User: The target is a VapC family toxin from a type II toxin-antitoxin system of Chloroflexota.

Target sequence: MTRYLSDTHTLLWYVTANPALTAATRAVIQDRENQVFISAASIWEISIKQRLGKMSPLPEEPDQLLSNAGLLKLDITVEHAMLAGQLPLLHRDPFDRMLVAQAQIENLILITHDEDIGKYDVPTLWL

Starting minibinder: DLEFLASEEDMRNMTANEVMAFVAEIFVDSYEENGGDISLDSLEELVRQFSPAMTDENFEIAMNMIEALYYFFMEDDGDDYYYDQ

The predicted pose of the binder on its target:
Amino acid sequence: MTRYLSDTHTLLWYVTANPALTAATRAVIQDRENQVFISAASIWEISIKQRLGKMSPLPEEPDQLLSNAGLLKLDITVEHAMLAGQLPLLHRDPFDRMLVAQAQIENLILITHDEDIGKYDVPTLWL
Amino acid sequence: DLEFLASEEDMRNMTANEVMAFVAEIFVDSYEENGGDISLDSLEELVRQFSPAMTDENFEIAMNMIEALYYFFMEDDGDDYYYDQ
Repeated sequence: MTRYLSDTHTLLWYVTANPALTAATRAVIQDRENQVFISAASIWEISIKQRLGKMSPLPEEPDQLLSNAGLLKLDITVEHAMLAGQLPLLHRDPFDRMLVAQAQIENLILITHDEDIGKYDVPTLWL
Repeated sequence: DLEFLASEEDMRNMTANEVMAFVAEIFVDSYEENGGDISLDSLEELVRQFSPAMTDENFEIAMNMIEALYYFFMEDDGDDYYYDQ
């Protein structure tokens, strides 16, 4: 059993069956022996983008979407938020910096295709 | 949107998730109300109006988050572009 944290793009590609998510990476997420977490930060990013008109609505409410997809929720703690605020700006996306902080604190492997996330000291997966 | 104007009691007891949601409401409401013509100073002033109801730690998180949202969305070079075409 391996514990993963999905980035926001990977979540969106997974739930919309977008082929930008490779078949091999999708298989890791679909494997019931793995735990795949979705951060409140990703839901926060999606909510803001939708309200600003930068993103289409999700097909379902977030809680139902995650439950139906077999994905686990990861809340943000004060420790997560404080670390994320102190990370160097190697990646300008504050939502991704939160994911890095959570993965470091919670010992999760980040599922991401983003090369800029690889600049942080965090294990990543993309097959 | 009046959801971020919850009672002072609710604001004192916010989790980090709730602070994040509160900051997002301030940002989005200001953006929509002003047609995208907003400043960091105006956003920070709005957050400061609620500071007496917040713990010092939550206030620090809120100020950091509102600043990060401002620079990310208002100086937009983001690679994320899911949009309804």

Advisor: Every structure here, and every gain, loss or tie, is computed rather than measured.

User: With the starting design as the reference, what does Y81S do in the first round?

Advisor: By the model, the binder is about as likely to bind as before. Neither tyrosine nor serine makes lasting contact with the target from this loop position, so there seems little to lose. The reference stays.

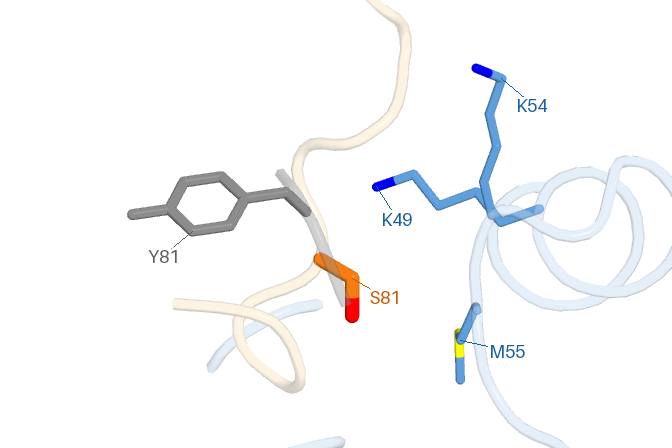
Binder change Y81S near target K49, K54 and M55, with the old side chain gray, the new one orange and target residues blue. Throughout, dashed lines are the polar contacts of just the one model drawn; the description keeps to bonds found in a majority of the models.

User: What about F27M, in helix 2?

Advisor: Predicted binding becomes less likely, so F27 stays. Its ring only grazes target L52, and the methionine variant cannot be placed reliably. Such a light contact hardly explains the loss; the ring may support the binder's own fold.

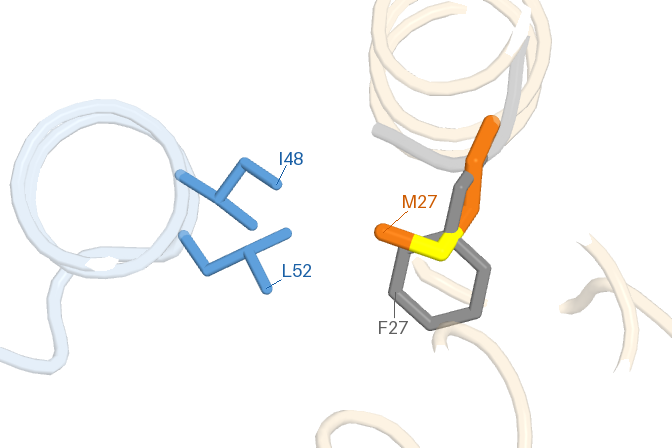
F27M beside target I48 and L52.

User: And A16Y, earlier in that helix?

Advisor: This variant is less likely to bind, by the model, and is dropped. Binder A16 sits against target I76 and T77, while tyrosine leaves the binding position uncertain. A large ring probably lacks room there.

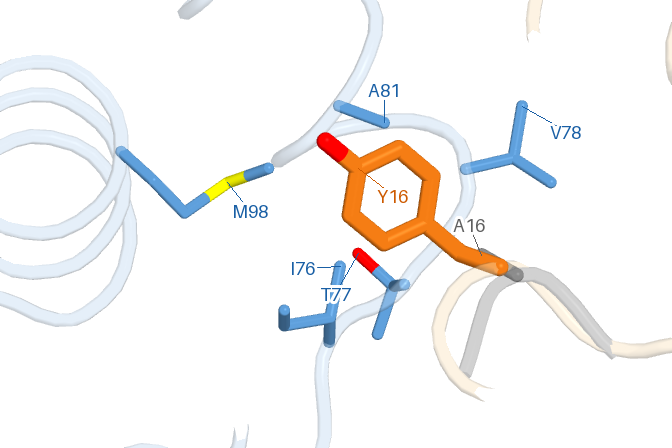
A16Y laid onto the reference pose, with target I76, T77, V78, A81 and M98.

User: How does L69V fare in helix 4?

Advisor: The modelled chance of binding hardly moves, and the reference is unchanged. Leucine rests against target W44, I48 and F95, whereas the shorter valine just brushes F95. Binder M65 also loses target W44, but binder V28 gains target I48, which may compensate.

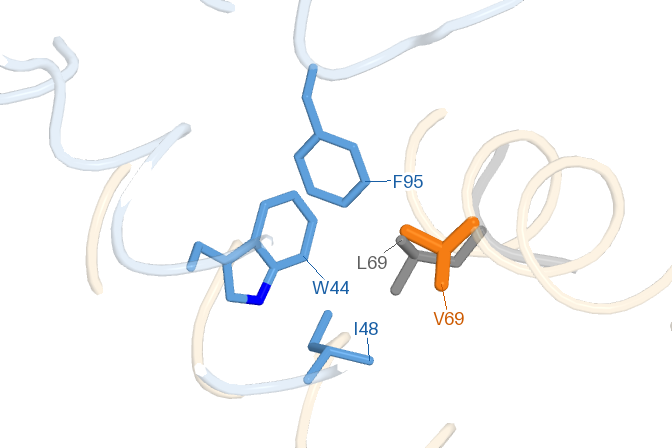
L69V among target W44, I48 and F95.

User: What happens with A24F?

Advisor: The model makes binding less likely, and the change is discarded. Binder A24 lies against target W44 and I48, and no dependable complex emerges with phenylalanine. The ring presumably crowds a spot where helix 2 comes close to the target.

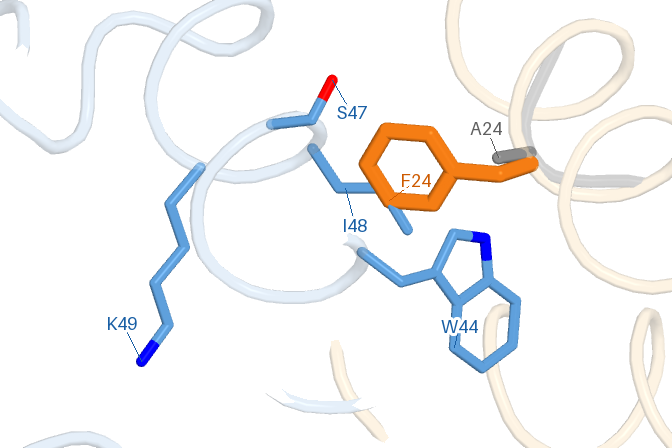
A24F laid onto the reference pose, with target W44, S47, I48 and K49.

User: Next is E75D, in the loop after helix 4.

Advisor: It is less likely to bind, by the model, so glutamate remains. Binder E75 forms a salt bridge with target R92, and the aspartate variant has no trustworthy placement. The charge is the same, so the shorter reach may be responsible.

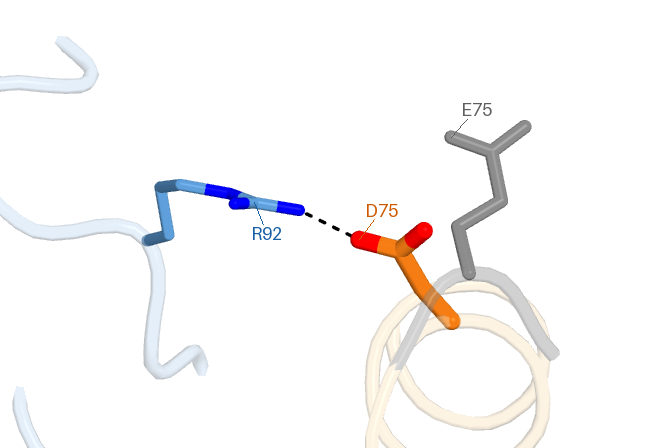
E75D and target R92.

User: What does F72L do in helix 4?

Advisor: Binding is predicted to be less likely, and leucine is not kept. Binder F72 lies across target D93, P94 and F95; with leucine, the model cannot settle on a complex. Being hydrophobic is apparently not enough without the broad, flat ring.

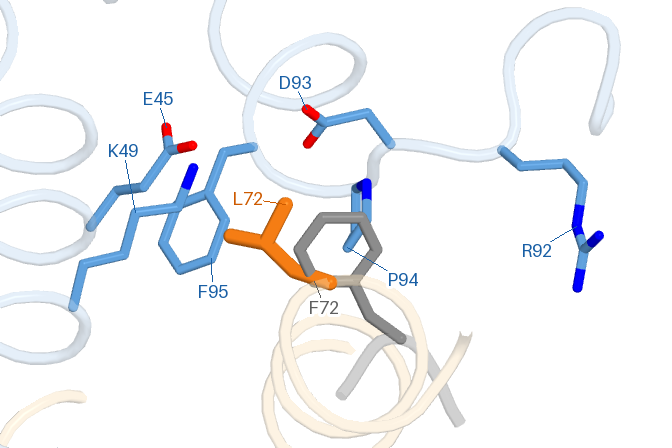
F72L with target E45, K49, R92, D93, P94 and F95.

User: And F72E at the same position?

Advisor: This too is less likely to bind, by the model, and F72 stays. The arrangement is again uncertain. Glutamate gives up the ring's contacts and would bring negative charge near target D93, both plausible costs.

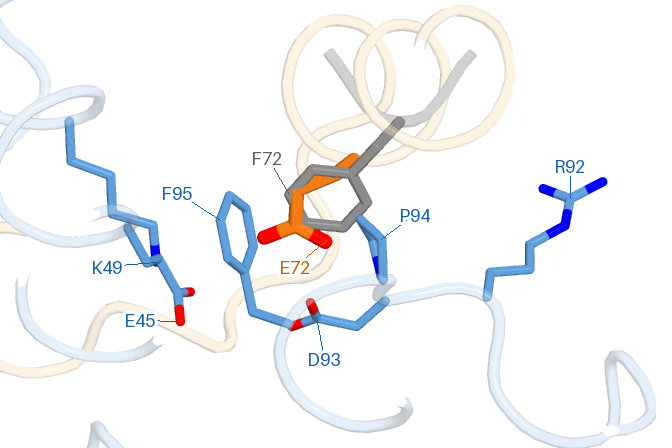
F72E with target E45, K49, R92, D93, P94 and F95.

User: How about D80E, in the binder's tail?

Advisor: By the model, binding is neither more nor less likely, so the reference holds. Binder D80 sits near the like charges of target E45 and D93, while glutamate lightly touches target H9 instead. Binder Y81 gains a hydrogen bond to target D114, and binder Y83 meets target L12, yet the rearrangement brings no clear benefit.

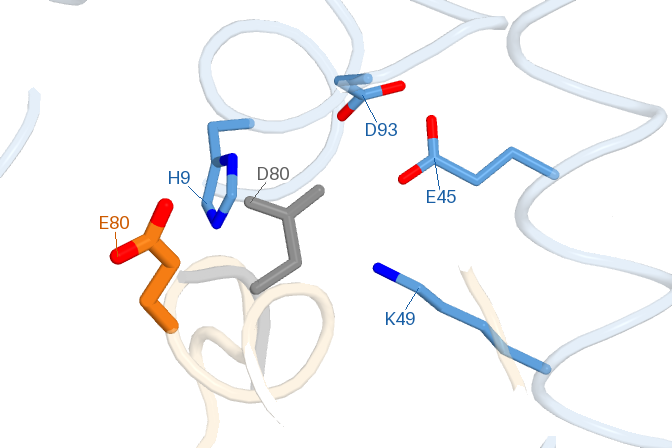
D80E near target H9, E45, K49 and D93.

User: What comes of M20F, in helix 2?

Advisor: The predicted likelihood of binding falls, and M20 is retained. Methionine nestles among target A40, A41, W44 and I76, with a backbone hydrogen bond to W44. The phenylalanine variant finds no convincing fit, perhaps because a rigid ring cannot bend into that space.

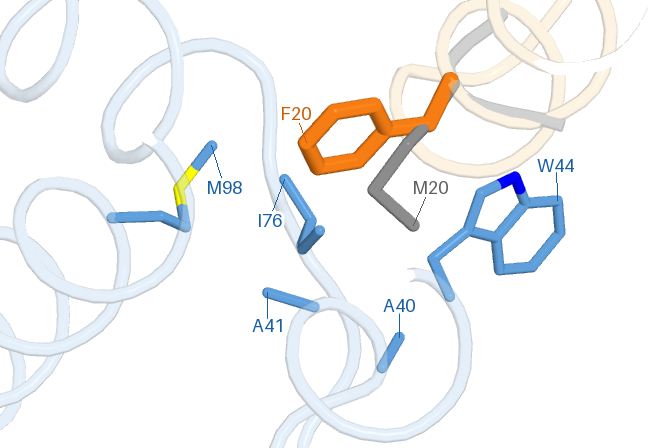
M20F among target A40, A41, W44, I76 and M98.

User: And Y71D, in helix 4?

Advisor: The binder is more likely to bind, by the model, and this becomes the reference. Tyrosine has no lasting target contact, whereas D71 makes a hydrogen bond to target R92 involving the backbone. Negative charge near that arginine may also help, although no salt bridge appears.

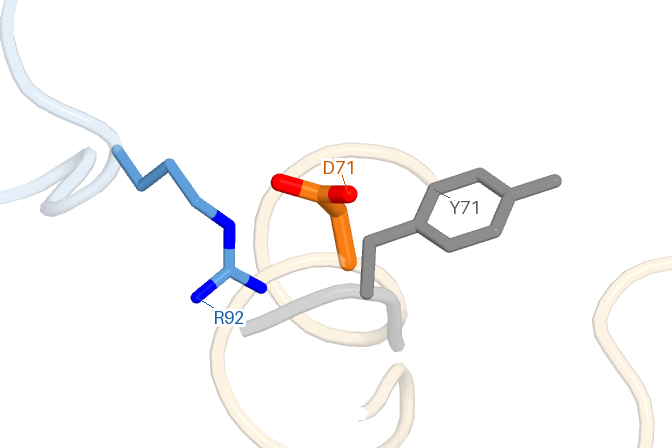
Y71D and target R92.

User: What does F72Y do on that background?

Advisor: Modelled binding becomes more likely, so Y72 joins D71 in the reference. Tyrosine preserves the contacts with target D93, P94 and F95 and adds a hydrogen bond to target K49. Together with the leucine and glutamate rounds, this suggests the site wants an aromatic ring and can use a polar tip.

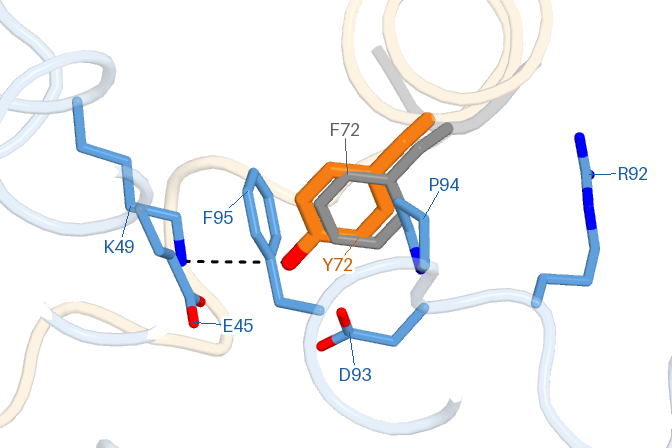
F72Y with target E45, K49, R92, D93, P94 and F95.

User: How does E32Y turn out, in helix 2?

Advisor: The model rates it more likely to bind, and it is carried forward. Binder E32 has a salt bridge with target R51. Tyrosine instead hydrogen-bonds to that residue's backbone and leans against both R51 and target L52. The broader contact seems to outweigh an exposed charge pair.

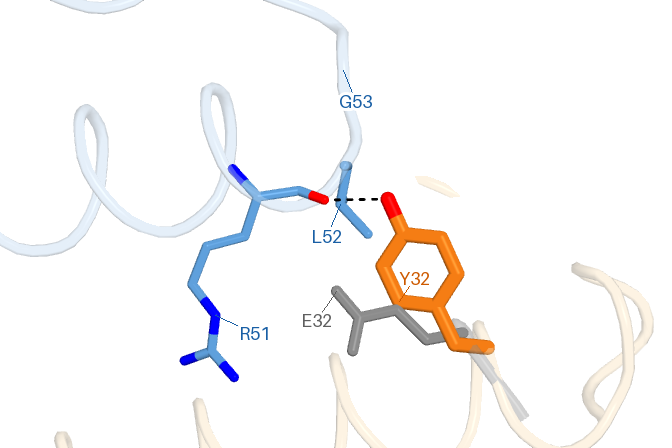
E32Y beside target R51, L52 and G53.

User: What about A68G, in helix 4?

Advisor: It is more likely to bind, by the model, and enters the reference. Alanine presses against target P94, while glycine only skims P94 and R97. The salt bridge from binder D29 to target R51 disappears, as does a hydrogen bond the reference makes from binder Y72 to target D93. These contacts do not explain the gain.

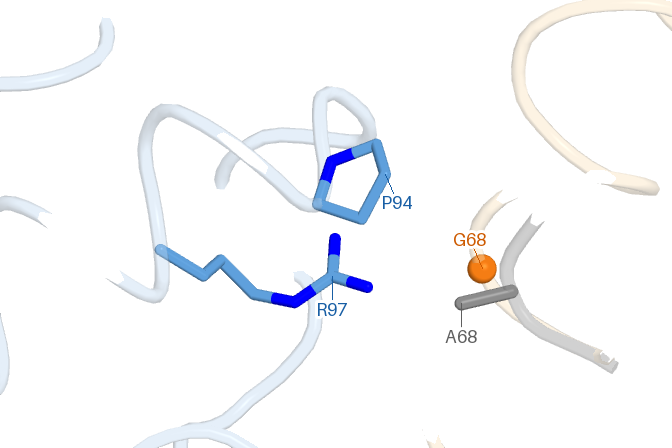
A68G facing target P94 and R97.

User: And A24G?

Advisor: Predicted binding is more likely, making this the new reference. Glycine touches target W44 and I48 more lightly than alanine does. However, binder M20 regains target A40 and A41, and binder V23 reaches target W44, while binder I61 loses target V78. Removing the methyl group may let helix 2 settle closer, which fits the loss with phenylalanine.

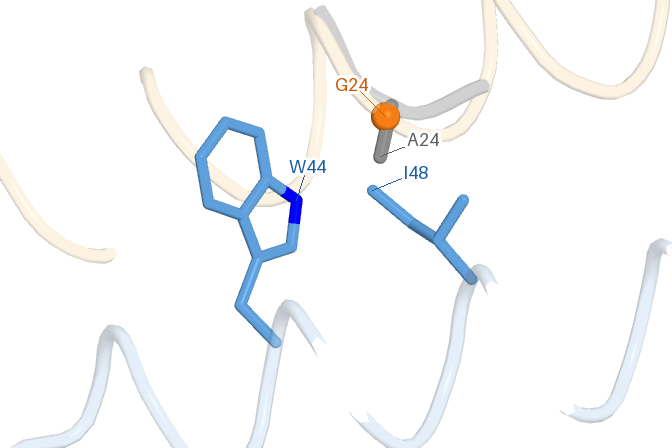
A24G against target W44 and I48.

User: What does M20A do?

Advisor: By the model, it is about equally likely to bind, so M20 stays. Alanine keeps the backbone hydrogen bond and contact with target W44 but loses target A40, A41 and I76. Binder I61 recovers target V78, and binder Y83 leaves target K54. Given the phenylalanine result, avoiding rigid bulk here seems to matter more than filling the space.

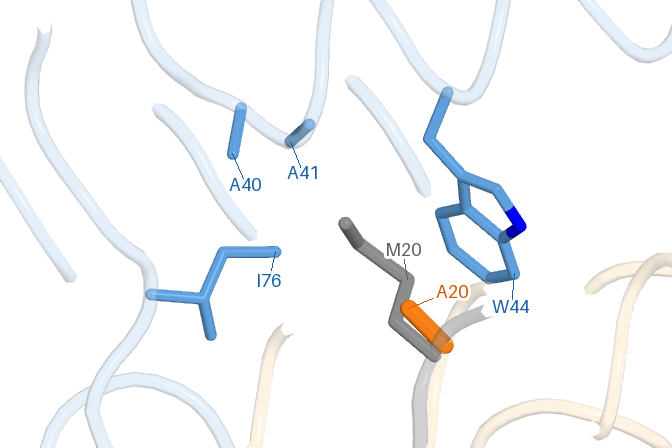
M20A among target A40, A41, W44 and I76.

User: And E57Q, in helix 4?

Advisor: The predicted chance of binding is essentially unchanged, and so is the reference. Glutamate and glutamine both rest against target V78, which binder I61 also contacts in the variant. The charge appears unimportant for this nonpolar contact.

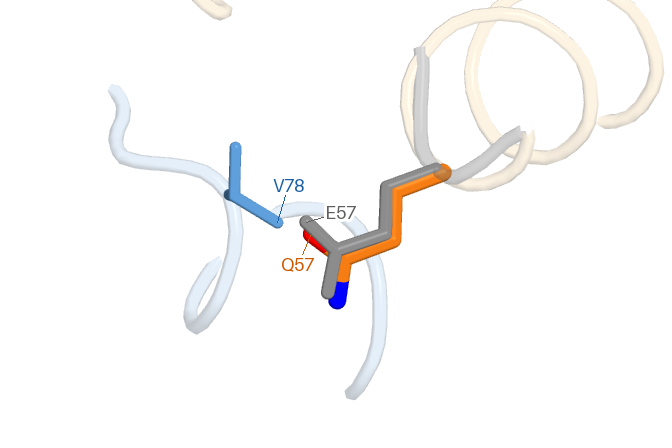
E57Q beside target V78.

User: Which design comes out best overall?

Advisor: The one carrying A24G+E32Y+A68G+Y71D+F72Y. By the model, it is far more likely to bind than the start, and its interface is predicted with confidence.

Final sequence: DLEFLASEEDMRNMTANEVMAFVGEIFVDSYYENGGDISLDSLEELVRQFSPAMTDENFEIAMNMIEGLYDYFMEDDGDDYYYDQ

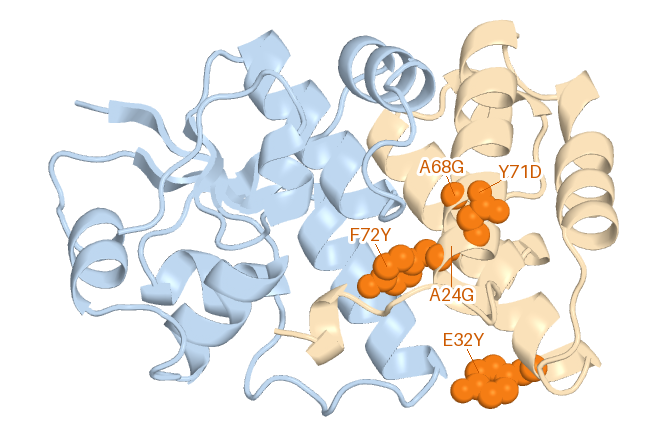
The final complex, with the target pale blue, the binder pale orange and side chains that differ from the start as orange spheres.

User: What does this target want from a binder?

Advisor: The predictions favor two helices covering the hydrophobic patch around target W44, I48 and F95, here through binder M20, V23, M65, L69 and F73. Positions 20 and 69 each tolerate a smaller nonpolar side chain. Binder 72 does best as tyrosine, covering target D93, P94 and F95 while hydrogen-bonding to K49.

At one edge, binder Y32 suits target R51 and L52, alongside the salt bridge from binder E25 to R51. At the other, binder N17 hydrogen-bonds to target D75 and I76, and binder I61 meets target A81 and M82, though neither is tested by a change. Glycine is favored at binder 24 and 68, and aspartate at 71, although D71's bond to target R92 does not persist in the final complex.

The predictions argue against large rings at binder 16, 20 and 24, against losing the ring at 27 or 72, and against shortening binder E75 to aspartate.